Edits to a nanobody against an RNA polymerase alpha subunit C-terminal domain

The target is the RNA polymerase alpha subunit C-terminal domain-containing protein from the Rhizobium/Agrobacterium group, shown here as what may be one domain of it.

Target sequence: MCALNDRPNDRIEFSSLPPRLISVLSRQGISDLSVLAAMDDRQILLLDNIGHDYLQLIKAELARGRGKSVRKQ

The binder is a nanobody (VHH) of 124 residues, numbered sequentially along the chain shown rather than by an antibody scheme.

Starting nanobody: QVQLVESGGGLVQAGDSLRVSCAGSGFSLDFLNVGWFRQAPGKEREFVASIHIIGIINYADSVRGRFTISRDNAESMMYLQMNSLKPEDTAVYYCAASKFYKRGPPRPENVNYWGQGTQVTVSS

All structures and binding effects described here come from computation, not from experiment, so they are best read as predictions.

The starting nanobody sits over a mostly nonpolar patch of the target, built from helix residues V35, A38 and L46 and loop residues I30 and L47, with polar and charged groups around it. In CDR1, F31 packs on target R42, Q43 and L46. In CDR2, I53 packs on Q43 and I54 on V35 and A38. CDR3 does the most: K99 forms a salt bridge with target D48, F100 packs on Q28 and G29, Y101 and K102 make backbone hydrogen bonds with Q28 and G29, Y101 also packs on I30 and L47, and R103 hydrogen-bonds to S34 and packs on V35. This design is the first baseline.

The first trial carries H52→T + R103→T, one edit in CDR2 and one in CDR3. The pair is predicted to be strongly deleterious, and the baseline stays. H52 only grazes target V35, while R103 holds S34 and V35. The model finds no reliable placement for the variant. Threonine is shorter and uncharged, so it probably cannot replace what R103 does, though the two edits are not separated.

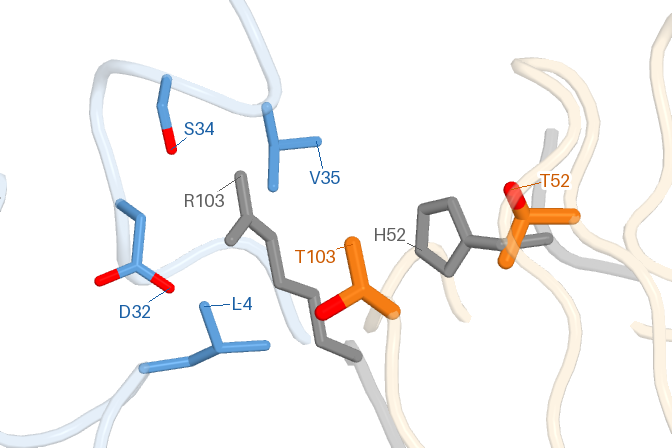
Close-up of H52→T + R103→T laid onto the earlier design's pose, with the old side chains in gray, the new ones in orange and target residues L4, D32, S34 and V35 in blue. Throughout, dashed lines are the polar contacts of just the one model drawn; the text counts only contacts that most of the models share.

The second trial joins I54→T in CDR2 with P106→L in CDR3. Together they are predicted to be beneficial, and both are carried into the baseline. T54 keeps the packing of I54 on target V35 and A38, and position 106 has no steady target contact before or after. Nearby, H52 now packs on V35, and I53 and Y101 reach M39. That extra packing may account for the gain, but which edit brings it is unknown.

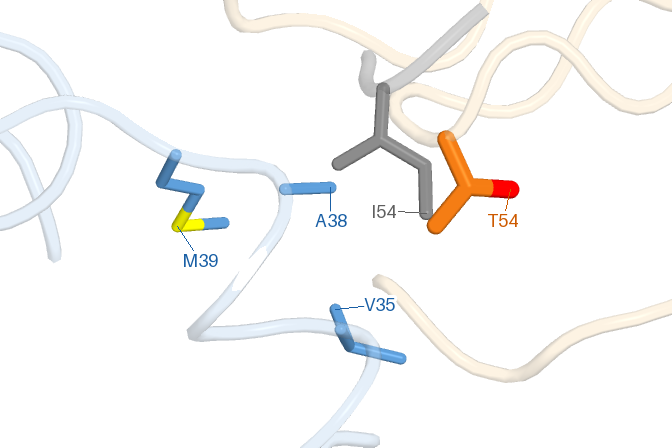
Close-up of I54→T with target residues V35, A38 and M39.

In the third trial the edits are K99→R + Y101→I, both in CDR3. A large predicted loss follows, and neither is kept. K99 pairs with target D48, and Y101 bonds to Q28 through its backbone while packing on I30, M39 and L47. The variant has no dependable pose. Arginine keeps the positive charge, so the missing aromatic ring at 101 is the likelier problem, although the pair leaves this open.

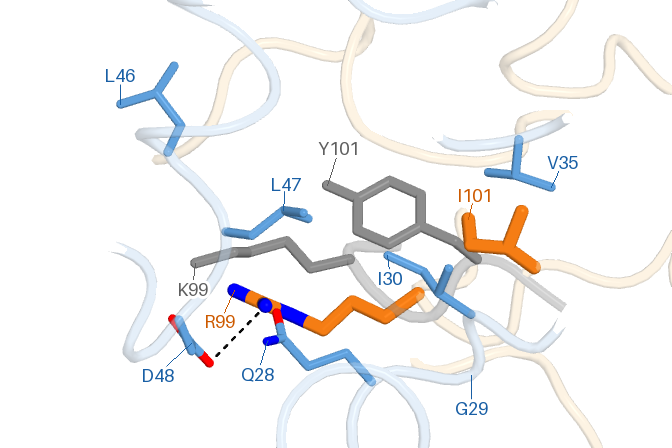
Close-up of K99→R + Y101→I with target residues Q28, G29, I30, V35, L46, L47 and D48.

The fourth trial makes a single edit in CDR1, F31→M. It is predicted to be beneficial and joins the baseline. F31 packs on target Q43 and L46; M31 keeps both and adds M39 and L47, while Y101 gives up its contact with M39. A flexible, unbranched side chain probably fits among these nonpolar neighbors better than a rigid ring.

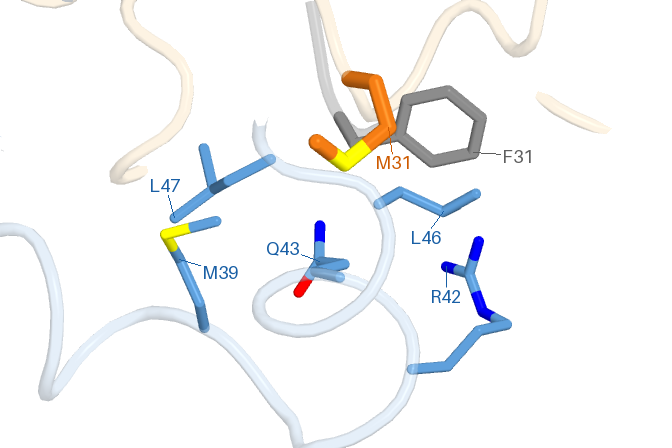
Close-up of F31→M with target residues M39, R42, Q43, L46 and L47.

Next, the fifth trial pairs M31→F in CDR1 with F100→S in CDR3. The prediction is strongly deleterious, and the baseline is unchanged. M31 packs on target M39, Q43, L46 and L47, and F100 on Q28 and G29; the variant gives no trustworthy pose to compare. Serine is small and polar, so it likely leaves the surface at Q28 and G29 poorly covered, with the return to phenylalanine at 31 perhaps adding to the cost.

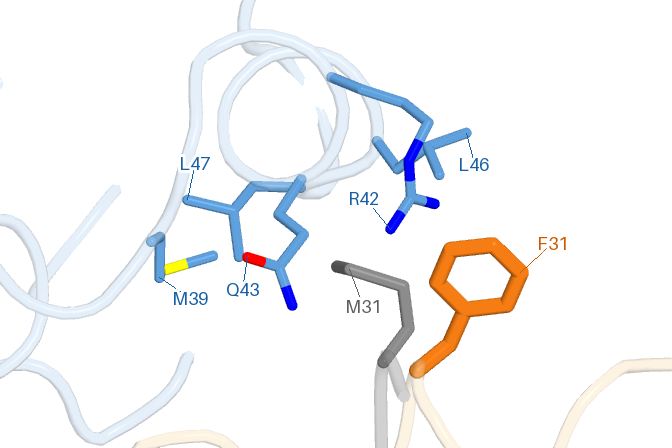
Close-up of M31→F laid onto the earlier design's pose, with target residues M39, R42, Q43, L46 and L47.

The sixth trial combines F100→Y and R103→P in CDR3. It brings a large predicted loss and is set aside. Y100 packs on target Q28 and G29 just as F100 does. R103, however, has a salt bridge with D32, a hydrogen bond to S34 and packing on V35, and P103 merely grazes V35. M31 also loses M39. Proline has no charge to offer D32, which makes R103→P the more likely source of the loss.

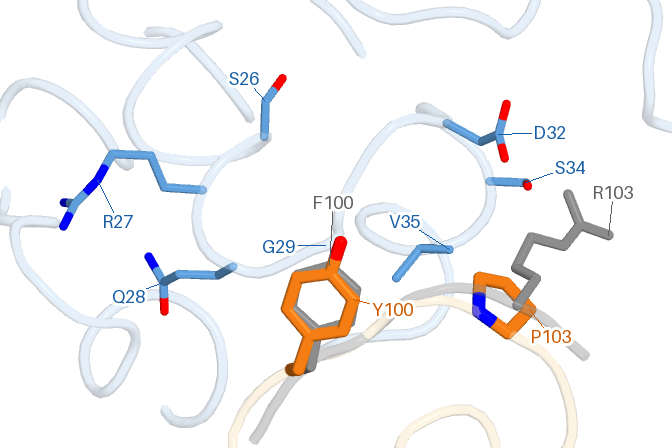
Close-up of F100→Y + R103→P with target residues S26, R27, Q28, G29, D32, S34 and V35.

The seventh trial is K102→S in CDR3. It is predicted to be neutral, so the baseline keeps K102. The residue's steady contact is a backbone hydrogen bond with target G29, and S102 makes the same one. Since the bond does not depend on the side chain, the exchange plausibly costs little.

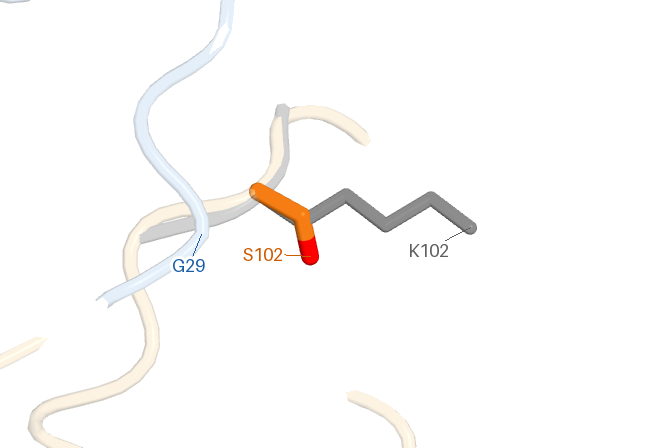
Close-up of K102→S with target residue G29.

The eighth trial takes F100→Y on its own. The effect is predicted to be neutral, and F100 remains in the baseline. Both side chains pack on target Q28 and G29. The aromatic ring is common to the two, and the added hydroxyl appears to bring nothing measurable in the model. This also strengthens the suspicion against R103→P in the sixth trial.

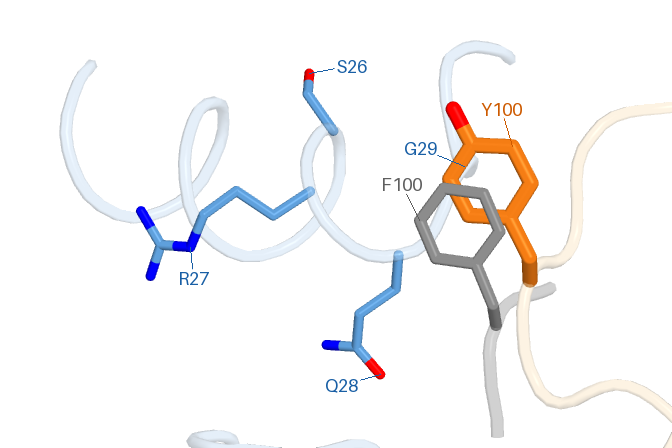
Close-up of F100→Y with target residues S26, R27, Q28 and G29.

The ninth trial changes two neighbors in CDR3, F100→G + Y101→I. This is a large predicted loss, and the baseline holds. F100 packs on target Q28 and G29, while Y101 packs on Q28, I30 and L47 and bonds to the Q28 backbone. No confident placement emerges for the variant. Both aromatic rings are gone at once, which probably strips away much of the packing, but the share of each edit cannot be told.

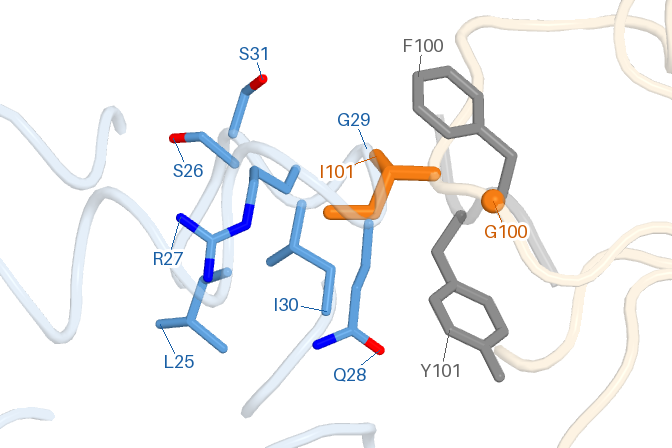
Close-up of F100→G + Y101→I laid onto the earlier design's pose, with target residues L25, S26, R27, Q28, G29, I30 and S31.

The tenth trial sets L29→F in CDR1 beside F100→Y in CDR3. The pair is predicted to be beneficial, and both edits enter the baseline. Position 29 has no steady target contact with either residue, Y100 packs on target Q28 and G29 as F100 does, and M31 loses M39. The contacts therefore do not explain the gain. As F100→Y is neutral by itself, L29→F, or the combination, is the better candidate.

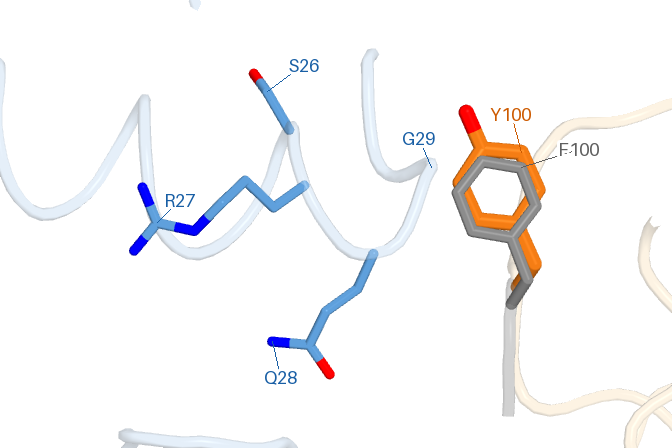
Close-up of F100→Y with target residues S26, R27, Q28 and G29.

In the eleventh trial, F27→L in CDR1 comes with Y100→S in CDR3. The outcome is a large predicted loss; the baseline stands. F27 has no steady contact with the target, whereas Y100 packs on Q28 and G29. The variant's pose is too uncertain to read. Losing the ring at 100 is a reasonable suspect, yet F27→L could also contribute.

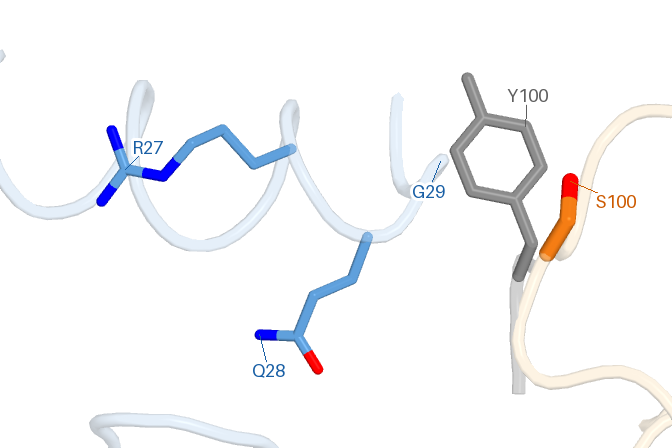
Close-up of Y100→S laid onto the earlier design's pose, with target residues R27, Q28 and G29.

The twelfth trial has M31→F in CDR1 and R103→P in CDR3. It is predicted to be strongly deleterious, leaving the baseline as it was. F31 packs on the same target residues as M31: Q43, L46 and L47. P103 loses the hydrogen bond that R103 makes to S34 and only skims V35. Y101 also stops packing on Q28, while K102 gains packing on G29. The loss of a polar partner for S34 is the likelier cause.

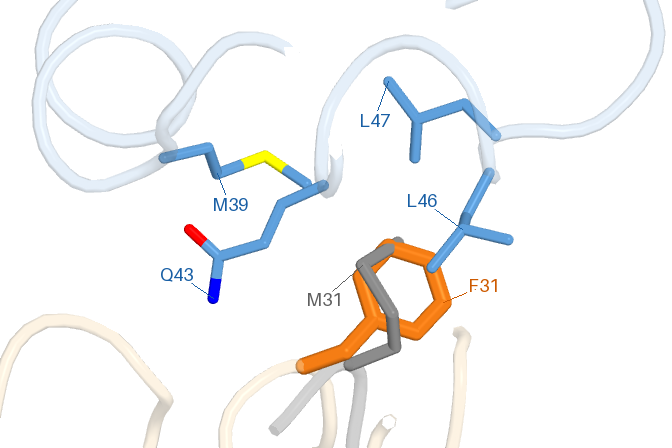
Close-up of M31→F with target residues M39, Q43, L46 and L47.

The thirteenth trial brings I53→K in CDR2 together with Y100→T in CDR3. A large predicted loss results, and neither edit is retained. I53 packs on target M39, and Y100 on Q28 and G29; the model offers no firm pose for the variant. Lysine puts a charge where a nonpolar side chain meets methionine, and threonine lacks a ring, so either could be at fault.

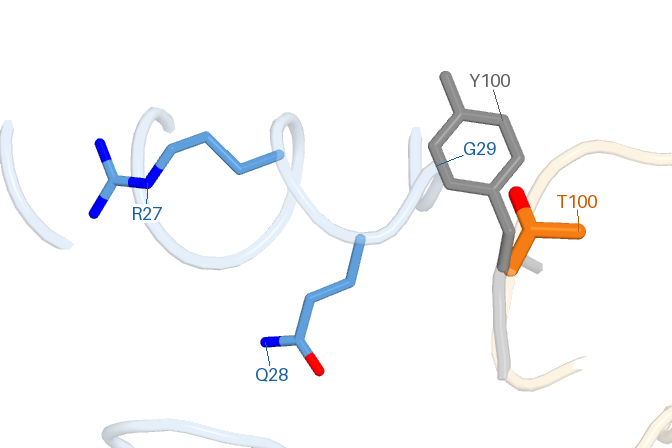
Close-up of Y100→T laid onto the earlier design's pose, with target residues R27, Q28 and G29.

The fourteenth trial consists of D30→N in CDR1 and Y101→F in CDR3. The two are predicted to be strongly deleterious, and the baseline does not move. D30 has a salt bridge with target R42, and its backbone hydrogen-bonds to Q43; N30 barely meets Q43. F101 keeps the backbone bond with Q28 and the packing on I30 and L47, but not that on Q28 and M39. M31 trades L47 for R42, and K102 packs on G29. Asparagine has no charge to pair with R42, a probable part of the loss, though Y101→F may matter too.

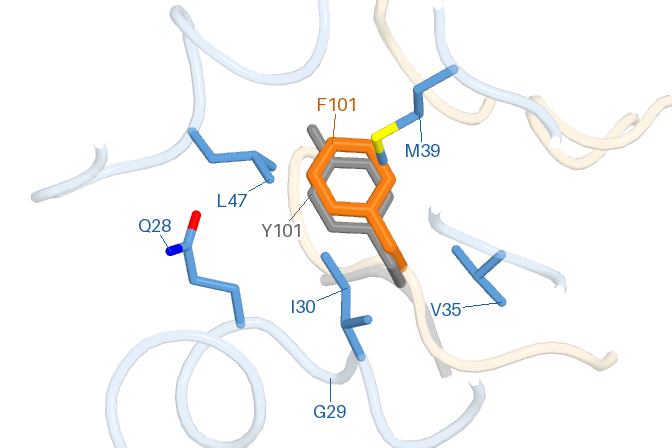
Close-up of Y101→F with target residues Q28, G29, I30, V35, M39 and L47.

The fifteenth trial introduces S28→I + L32→Y, both in CDR1. The prediction is beneficial, and both edits move into the baseline. S28 hardly reaches target L46, and I28 packs on it; position 32 has no steady target contact in either form. A larger nonpolar side chain against leucine is a sensible reason for the gain, but a contribution from L32→Y cannot be excluded.

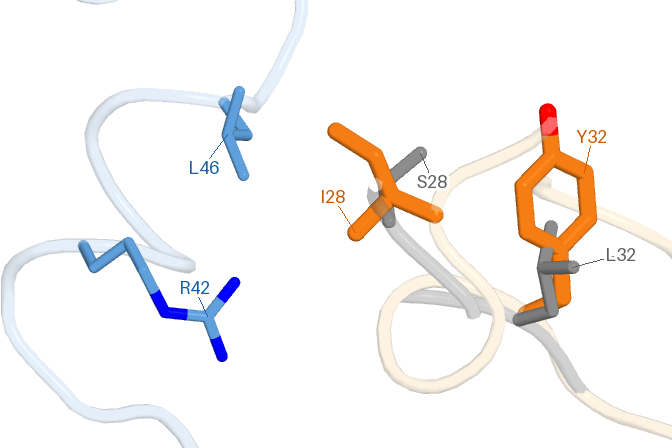
Close-up of S28→I + L32→Y with target residues R42 and L46.

The sixteenth trial pairs I53→M in CDR2 with Y101→L in CDR3. It gives a large predicted loss and changes nothing in the baseline. M53 still packs on target M39. L101 keeps the backbone bond with Q28 and the packing on I30, yet loses Q28, M39 and L47 as packing partners. Leucine is smaller than tyrosine and not aromatic, so Y101→L is the more likely culprit.

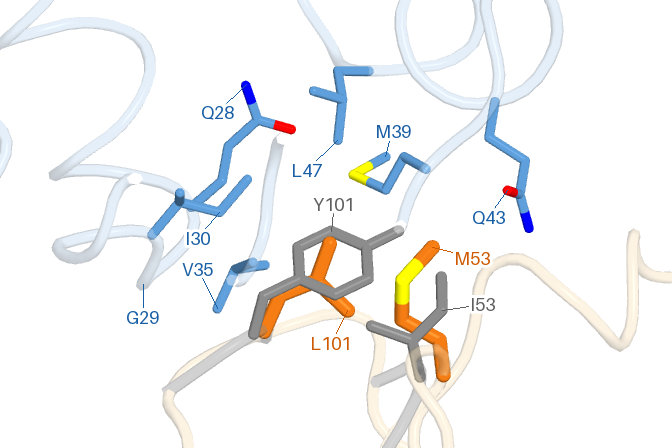
Close-up of I53→M + Y101→L with target residues Q28, G29, I30, V35, M39, Q43 and L47.

The seventeenth trial replaces both neighboring CDR3 tyrosines, with Y100→L + Y101→N. Together they are predicted to be strongly deleterious, and the baseline persists. Y100 packs on target Q28 and G29, and Y101 on Q28, I30, M39 and L47; the variant has no pose clear enough to compare. Polar asparagine is a poor match for the nonpolar residues around 101, though the loss cannot be divided between the edits.

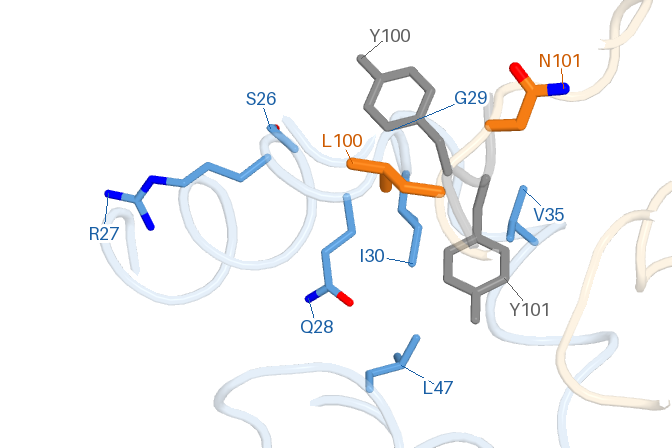
Close-up of Y100→L + Y101→N laid onto the earlier design's pose, with target residues S26, R27, Q28, G29, I30, V35 and L47.

The eighteenth trial unites I53→P in CDR2 and Y100→W in CDR3. A large loss is predicted, and neither edit is adopted. W100 still packs on target Q28 and G29. P53 gives up M39 and only touches Q43 lightly, while the D30 backbone bond to Q43 and the H52 packing on V35 disappear. Proline's rigidity may disturb CDR2, but the larger ring at 100 is not cleared.

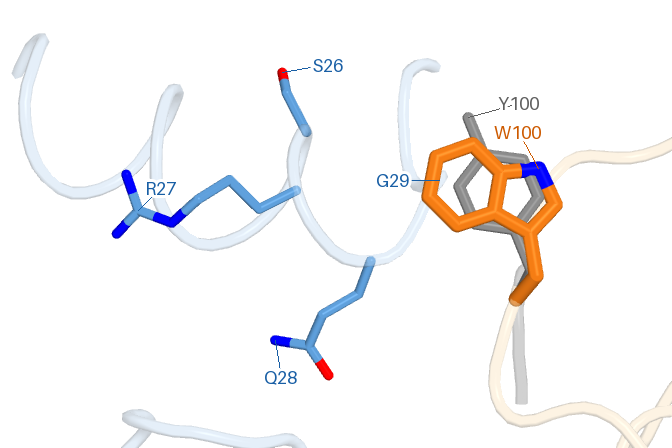
Close-up of Y100→W with target residues S26, R27, Q28 and G29.

The nineteenth trial holds I53→V in CDR2 and Y101→R in CDR3. It is predicted to be strongly deleterious, and the baseline remains. I53 packs on target M39, and Y101 packs on Q28, I30, M39 and L47; the variant yields no reliable pose. Valine is a mild change from isoleucine, so a charged arginine among nonpolar residues is the likelier reason.

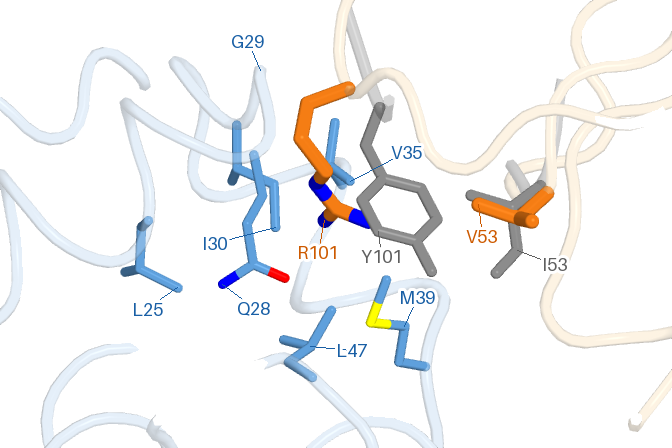
Close-up of I53→V + Y101→R laid onto the earlier design's pose, with target residues L25, Q28, G29, I30, V35, M39 and L47.

The best design overall is therefore the baseline set in the fifteenth trial. It carries S28→I, L29→F, F31→M, L32→Y, I54→T, F100→Y and P106→L, and it is a large predicted gain over the starting nanobody, with a confidently modelled interface.

Final nanobody: QVQLVESGGGLVQAGDSLRVSCAGSGFIFDMYNVGWFRQAPGKEREFVASIHITGIINYADSVRGRFTISRDNAESMMYLQMNSLKPEDTAVYYCAASKYYKRGPLRPENVNYWGQGTQVTVSS

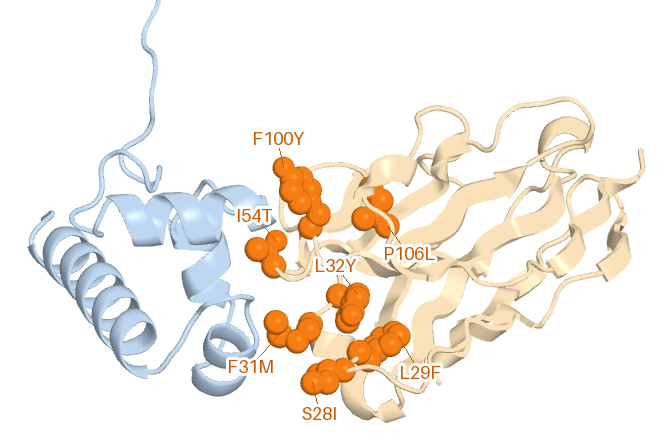
The whole final complex, with the target in pale blue, the binder in pale orange and the side chains that differ from the start as orange spheres.

What this target wants, as far as the predictions go, is an aromatic CDR3 tip over Q28, G29 and the nonpolar residues beside them. They favor tyrosine at 101: isoleucine, phenylalanine, leucine, asparagine and arginine all appear in strongly losing pairs, though never alone. At 100, tyrosine and phenylalanine are interchangeable, while glycine, serine, threonine, leucine and tryptophan occur only in losing pairs. Arginine is favored at 103, facing D32, S34 and V35; proline is best avoided there, and threonine looks doubtful. Position 102 tolerates serine, since its bond to G29 runs through the backbone.

In CDR1, the predictions favor methionine over phenylalanine at 31, against Q43, L46 and L47, and a nonpolar residue at 28, near L46, with the doubt that L32→Y came along. A negative charge at 30 suits R42, and a positive one at 99 suits D48, but neither has been tested alone. In CDR2, isoleucine at 53 is the safe choice near M39, as lysine, methionine, proline and valine were all seen only in losing pairs, and threonine at 54 is compatible with V35 and A38. Finally, gains that came with edits at 29, 32 and 106, which lack steady target contacts, suggest that residues away from the interface also deserve attention, even where the contacts cannot say why.